# Binding a strand-lined groove on a Streptomyces DUF4279 protein

The target, a DUF4279 domain-containing protein from Streptomyces, presents strand edges that need hydrogen-bond partners, a hydrophobic groove between them and several acidic side chains nearby. A binder has to satisfy the backbone, fill the groove and accommodate the charge all at once.

Target sequence: MIEIAQITSLLGIDPDRTVAVGQVPSGSVLRKPASRNTWQIIESGDDSADVDEMLRRICGRLGPVREEIRSLRNAGCEVMVSVIQYLAAADRTGPGFSMDSATLEFISFVGAELDVDQYVIE

Starting binder, a 78-residue minibinder: MPTKEIYFTIPPKDDSPSAQLAKALGRAKIPAFKTAAEVLAYAKILEYLGGPVYRVESLVRYAKVMQKQEERERRRRR

Computed backbone of the complex, before any changes:
């Protein structure tokens, strides 16, 4: 099993968030200890933020270590990119975002899954 | 509260049946949630199966926002 500290050491990047096996995450509903280690980089934004710029920033932070990320995936890790949007039902602006070719190339190179969750707020 | 979040996450691969179910559940097109209770029920199931911590947390935040809206709506109808 790959440890959180090994990921940090290999990538040379401090994670924004980690959860170790056996810890109860702060947002736990069931108060269940985590069954898997989690290593995360996080970008956050308000209504004015542009999702595609946030994706470019994540790719900029991680691009220099893309080979190391790929080696973690080959060594038995998953790699996930997740986009979460909270959308006001009254807001007539569309929720769409784009990804440039560099972003798509990075995601493909490291073998990441892309997941998009959109939550409507009335 | 942020209204947009991006997570880059590295978990160990988990091929257990419950993890596969959690992954399939996360990929399924879910109906639009109507109530905070429905969101919390979904979050509990996802957590029980070993789903991603960040997604459970985002669903809980969503449910709390919905609860406040439901409470405001009940007051306006009186």
């Amino acid at each position: 099993m790959i440890e959180i500290a090994q990921i940090t050491s290999l990538l040379g990047i401090d994670p924004d968030r980690t959860v170790a096996v056996g810890q109860v995450p702060s947002g736990s509903v069931l108060r269940k200890p985590a069954s898997r280690n989690t290593w995360q980089i996080i970008e956050s934004g308000d209504d004015s933020a542009d999702v595609d710029e946030m994706l470019r920033r994540i790719c900029g932070r991680l691009g220099p270590v893309r080979e190391e990320i790929r080696s973690l995936r080959n060594a038995g890790c998953e790699v996930m990119v997740s986009v979460i949007q909270y959308l006001a039902a009254a807001d007539r602006t569309g929720p769409g975002f784009s990804m440039d070719s560099a972003t798509l190339e990075f995601i493909s190179f490291v073998g990441a899954e892309l997941d998009v969750d959109q939550y409507v707020i009335e | 509260m942020p209204t947009k979040e991006i997570y880059f996450t590295i978990p160990p691969k988990d091929d257990s049946p419950s993890a596969q179910l959690a992954k399939a559940l996360g990929r399924a097109k879910i109906p639009a949630f109507k109530t905070a209770a429905e969101v919390l029920a979904y979050a509990k199931i996802l957590e029980y199966l070993g789903g991603p911590v960040y997604r459970v947390e985002s669903l809980v935040r969503y449910a709390k926002v919905m609860q406040k809206q439901e409470e405001r709506e009940r007051r306006r109808r009186r």

All structures and outcomes here are computed, with no affinity measurements behind them.

The binder's first strand pairs with target strands on both sides, while its loops and helices cover the neighboring surface. Each step modifies the incumbent, the best design so far. Changed residues belong to the binder, and the partners they contact belong to the target.

## T3->I, F8->W

T3 hydrogen-bonds to target G45, D47 and Y86, and F8 sits among L62, I69, V79, V81 and F106. Changing both is expected to leave affinity intact, so the incumbent stays. W8 reaches further, to C59, I107 and A112, while I3 keeps only the Y86 backbone bond. Extra burial may offset the lost polar contacts.

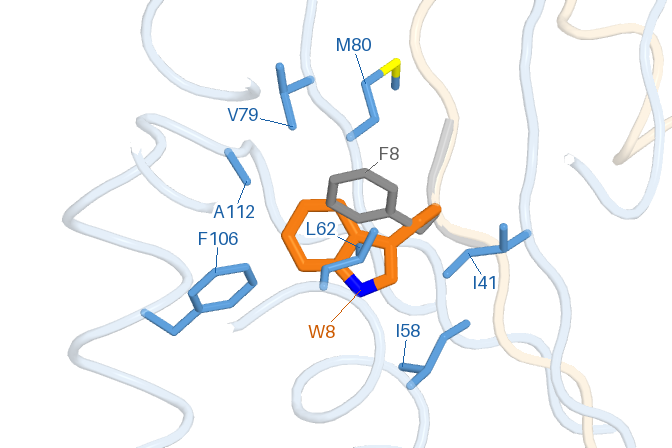
F8->W near target I58, L62 and F106, with the old side chain gray, the new one orange and target residues blue. Dashes in these pictures mark polar contacts in a single prediction; the text goes by what most predictions agree on, which may be fewer bonds.

## F8->P, D14->Y, K44->Y, S58->Y

F8 pairs with the backbone of target I41, D14 touches R36, K44 lies on V29 and L30, and S58 meets I84, Y86 and Y119. The predicted effect is much weaker binding, and no reliable complex emerges. Proline lacks the amide hydrogen used in strand pairing, making it a suspect, though the tyrosines may also interfere.

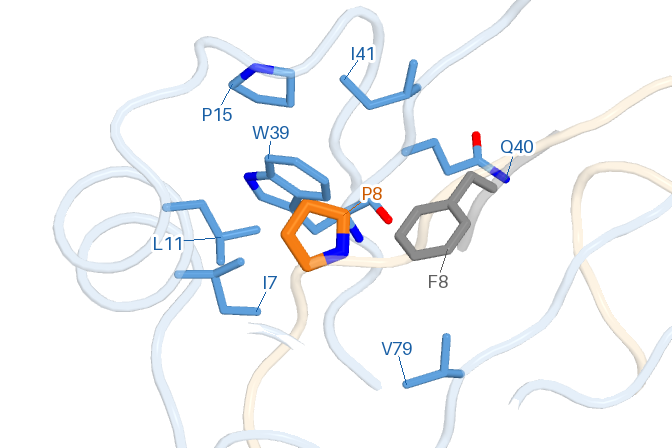
F8->P laid onto the earlier design's pose, near target W39, I41 and V79.

## I10->L, P12->E

I10 contacts target I7, W39 and C77, and P12 rests on R36 and N37. The computed outcome is positive for binding, and this becomes the incumbent. L10 keeps the W39 backbone bond and packs against W39 and V79, while E12 reaches M1 and the I2 backbone. Leucine may fit this end of the groove better, but neither change is tested alone.

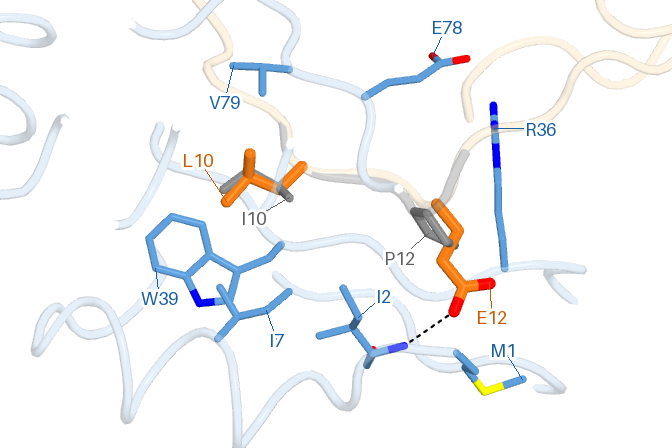
I10->L and P12->E near target M1, I2, W39 and V79.

## E12->L, Y54->V

E12 hydrogen-bonds to target I2 and R36, while Y54 covers Q40, S82 and I84 and bonds to S82. These changes are expected to lower affinity. L12 finds contacts with M1, I2 and N37, but V54 retains only I84. Valine probably leaves too much of the sheet uncovered.

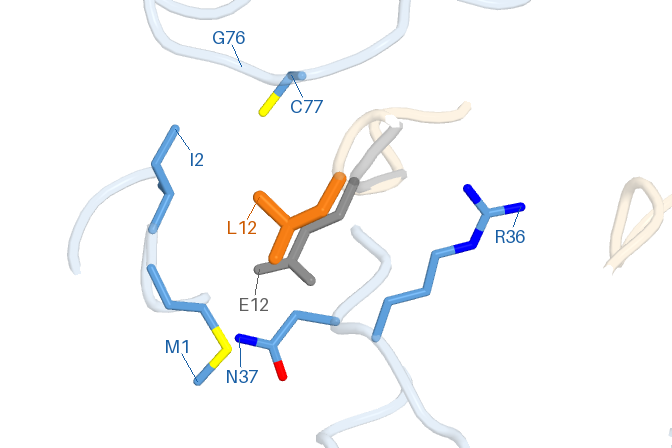
E12->L near target M1, I2, R36 and N37.

## T3->S, D14->S, R27->K, A32->T

T3 bonds to target G45, D47 and Y86, D14 touches R36, R27 pairs with E113, and A32 lies on V120 and E122. Binding is predicted to get stronger, and all four changes carry forward. S3 and T32 preserve their contacts, S14 hydrogen-bonds to R36, and K27 bridges D115 and D117 while bonding to the V116 backbone. Lysine's fit to this acidic patch plausibly contributes.

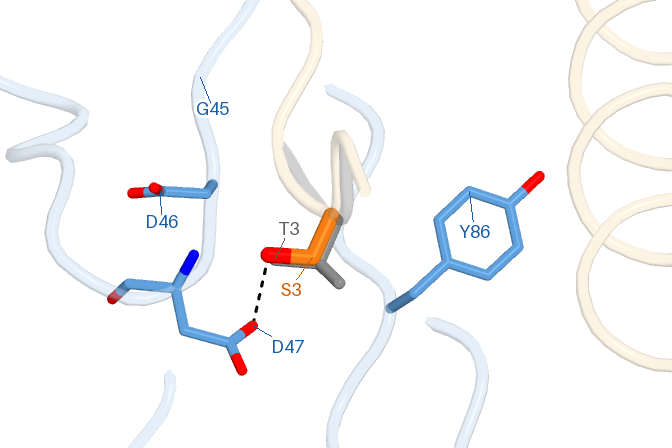
T3->S near target G45, D47 and Y86.

## K4->E, E12->R

K4 bonds to the backbone of target G45, D47 and A49 and packs on V51 and M54. E12 now touches R36. Against the incumbent, the computed outcome is negative. E4 keeps the V51 and M54 packing but loses the hydrogen bonds, and R12 touches M1. A carboxylate probably suits this acidic loop and its carbonyls poorly.

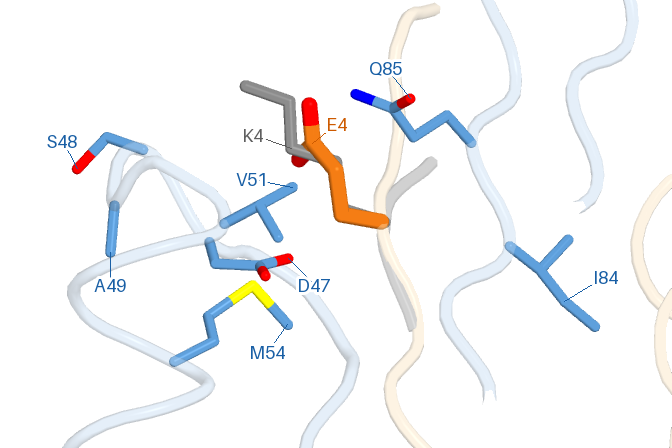
K4->E near target D47, A49, V51 and M54.

## Y7->F, P31->S

Y7 lies on target I42 and I84, while P31 packs against Y119 and pairs with the V120 backbone. The changes are expected to reduce affinity. F7 keeps its contacts and adds Q40, whereas S31 only grazes Q118. Losing proline's packing and rigidity seems the likelier cause.

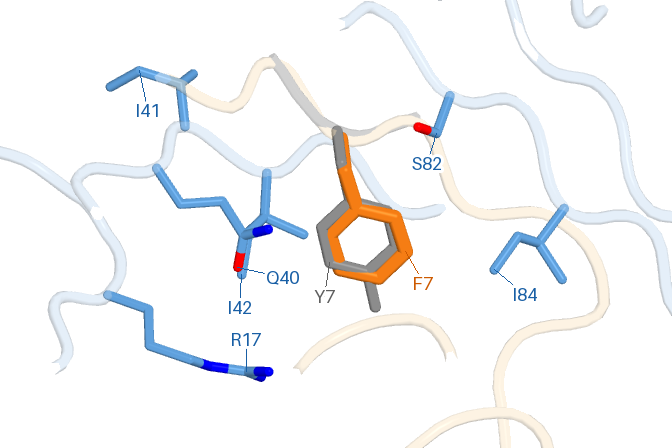
Y7->F near target Q40, I42 and I84.

## S3->Y, K4->H, P11->I, K23->Y

S3 and K4 hold the target loop around D47, P11 brushes N37, C77 and E78, and K23 pairs with E113. The predicted effect is weaker binding. Y3 packs on S44 and Y86, H4 on V51 and Q85, I11 on R36 and Y23 on M80. This packing apparently cannot replace the lost salt bridge and the bonds from positions 3 and 4 to D47.

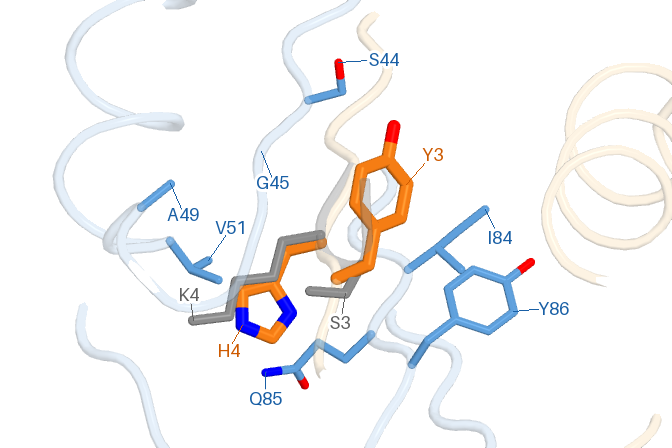
K4->H and S3->Y near target G45, V51, Q85 and Y86.

## K34->M, Y54->L

K34 touches target E122, and Y54 bonds to S82 and covers I84. The computed result is negative for binding. M34 has no stable partner, and L54 keeps only I84. Like valine, leucine offers neither a ring nor a hydroxyl, which may explain part of the loss.

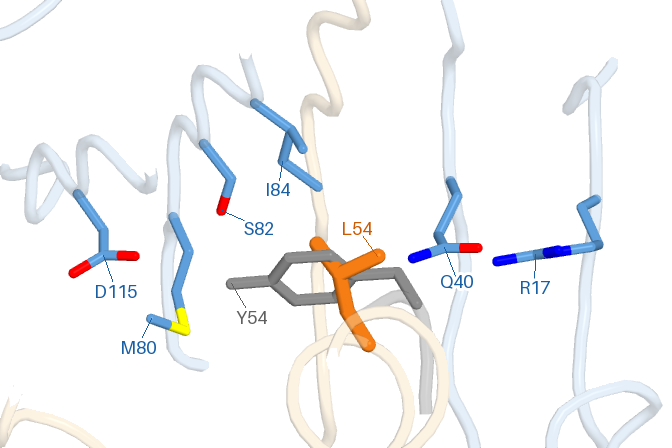
Y54->L near target S82, I84 and D115.

## L25->F, L59->F

L25 grazes target D117, and L59 nestles against Y86 and Y119. Affinity is expected to fall sharply. F25 finds no lasting contact, and F59 keeps the packing but loses the backbone bond to Y86. Salt bridges to E113 and D115 also disappear, suggesting that the larger rings displace neighboring parts of the binder.

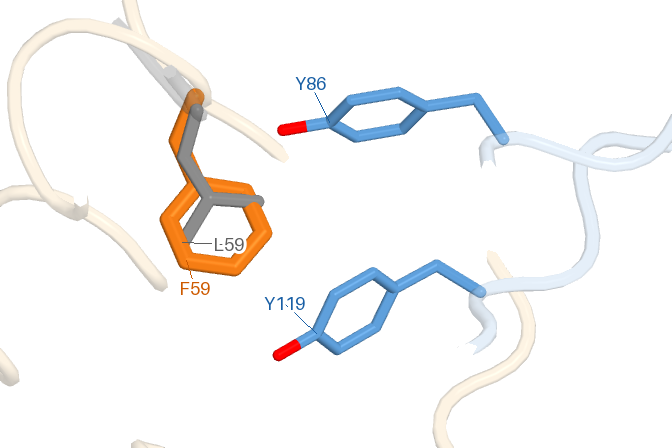
L59->F beside target Y86 and Y119.

## E5->F, K27->Y

E5 pairs with the backbone of target I84, and K27 bridges D115 and D117. Modelled binding gets much weaker. F5 adds packing on S44 and Y86, but Y27 disengages, and binder K23 loses E113. Leaving the acidic patch short of positive partners is a plausible cause.

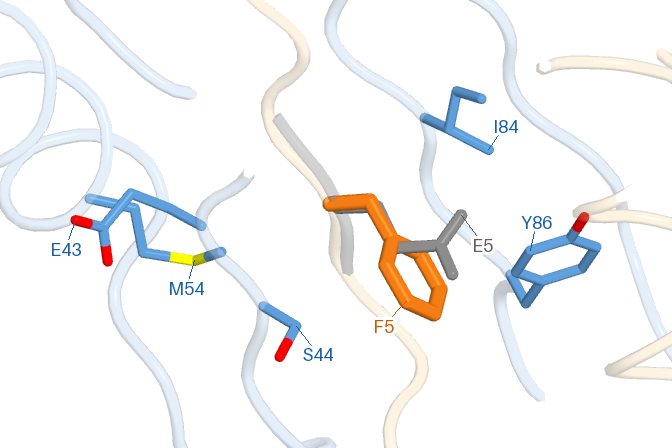
E5->F near target S44, I84 and Y86.

## F8->L, E12->K, S14->A, F33->Y

F8 fills the target groove, E12 and S14 touch R36, and F33 packs on Y119 and I121 while pairing with V120 and E122. The computed outcome is negative. L8 stays in the groove but loses W39, I69 and V79, K12 and A14 shift toward E78, and Y33 detaches. Both a less filled groove and a loosened loop could contribute.

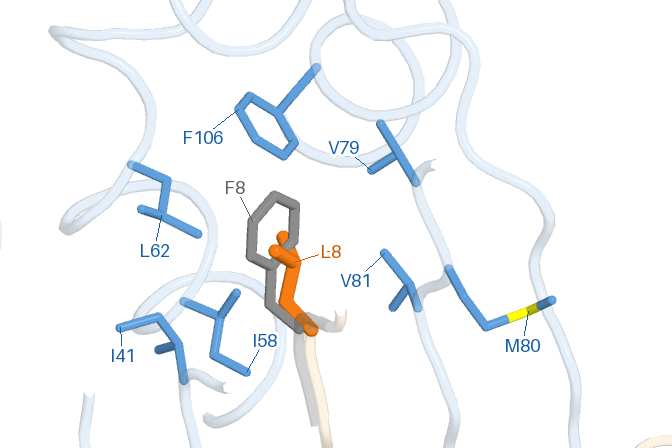
F8->L among target I58, L62, V81 and F106.

## K23->R, E57->Q

K23 pairs with target E113, while E57 pairs with R17 and touches G27. These changes are expected to raise affinity, giving a new incumbent. R23 keeps its salt bridge, Q57 packs on R17 and bonds to Q40, and binder Y54 now bonds to D115. Removing a negative charge may help this polar network settle, though the changes are not separated.

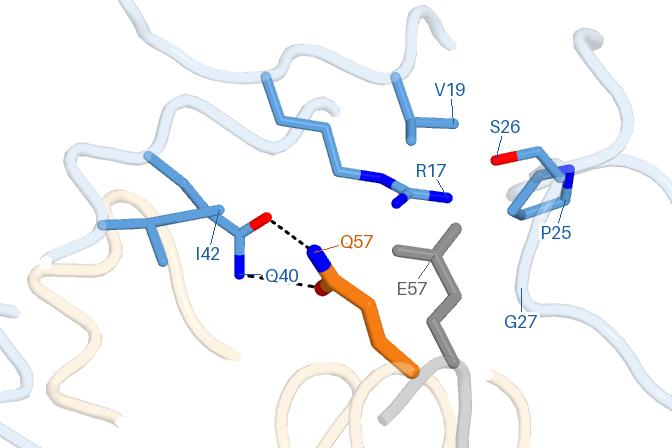
E57->Q near target R17, G27 and Q40.

## P11->A, E12->P

P11 touches target N37, and E12 now lies on M80. Binding is predicted to be neither stronger nor weaker, so the incumbent stays. A11 touches T38 and pairs with the E78 backbone, while P12 bonds through its backbone to R36. This loop appears to have more than one workable arrangement.

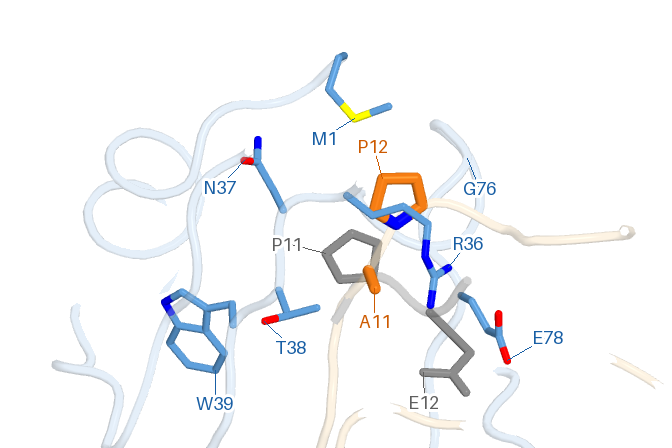
P11->A and E12->P near target R36, T38 and E78.

## E5->N, I6->L, P31->S, L59->Y

E5 pairs with target I84, I6 packs on M54, L55 and I58, P31 holds Y119 and V120, and L59 meets Y86 and Y119. The computed outcome is strongly negative. N5 gains a bond to S44, L6 trades I58 for V83, S31 detaches and Y59 loses Y86. The last two echo earlier losses, so weakened contact around Y119 and Y86 is a reasonable explanation.

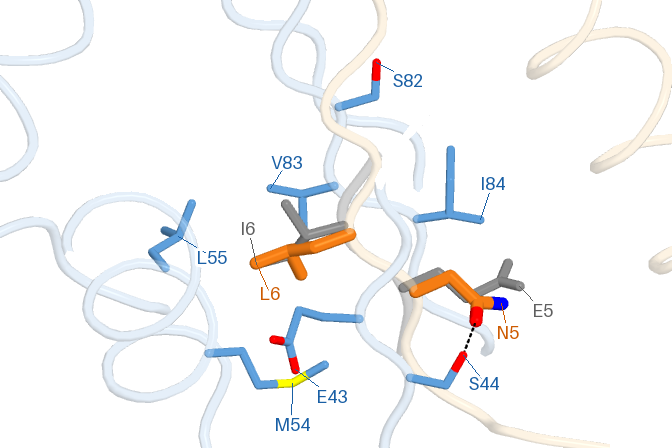
I6->L and E5->N near target S44, M54, L55 and V83.

## P52->Y, Y54->P

P52 has no consistent partner, while Y54 covers target M80 and S82 and bonds to D115. The pair is expected to lower affinity. Y52 gains P25, G27 and S28, but P54 scarcely reaches the sheet. Losing tyrosine's coverage probably outweighs the new packing, and proline may also disturb the helix.

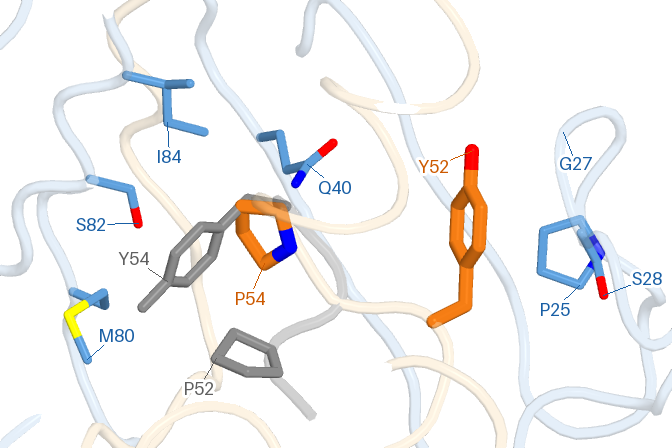
Y54->P and P52->Y near target P25, S28, M80 and S82.

## S3->V, K4->Y, K27->R, L59->Y

S3 and K4 grip the target's D47 loop, K27 bridges D115 and D117, and L59 meets Y86 and Y119. The predicted effect is much weaker binding. No dependable pose is found, so contacts cannot show which change is responsible.

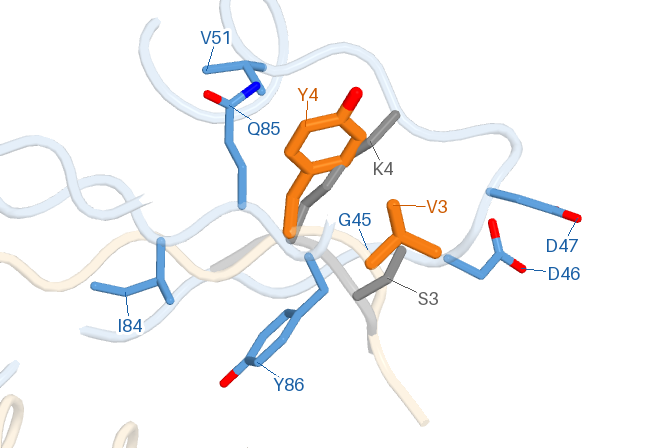
K4->Y and S3->V near target G45, D47 and Y86.

## The resulting design

The best design is the incumbent formed by K23->R and E57->Q, which also carries T3->S, I10->L, P12->E, D14->S, R27->K and A32->T. It is predicted to bind far better than the start, with a confidently modelled interface.

Final binder: MPSKEIYFTLPEKSDSPSAQLARALGKAKIPTFKTAAEVLAYAKILEYLGGPVYRVQSLVRYAKVMQKQEERERRRRR

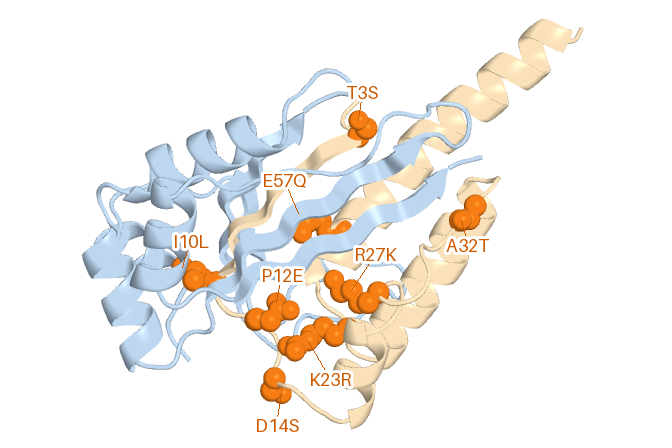
The final complex, with the target pale blue, the binder pale orange and side chains that differ from the start as orange spheres.

## What this target wants

The predictions favor an unbroken binder strand from positions 3 to 10, paired with the target on both sides. Hydrophobic I6, an aromatic residue at 8 and L10 fill the groove, while S3 and K4 supply hydrogen bonds to the target's D47 loop.

Beyond the strand, they favor positive side chains at binder positions 23, 27 and 55, facing target E113, D115 and D117. Binder P31 and F33 hold the target's C-terminal stretch, Y54 covers the sheet with a ring and hydroxyl, Q57 reaches target Q40, and L59 fits against target Y86 and Y119.

Variants that replace binder K4 or Y54, or put proline at 8, serine at 31 or an aromatic at 27 or 59, are all predicted to bind less well. Because changes always come in groups, these preferences remain inferences. Above all, the predictions argue against giving up salt bridges and backbone pairing for extra surface packing.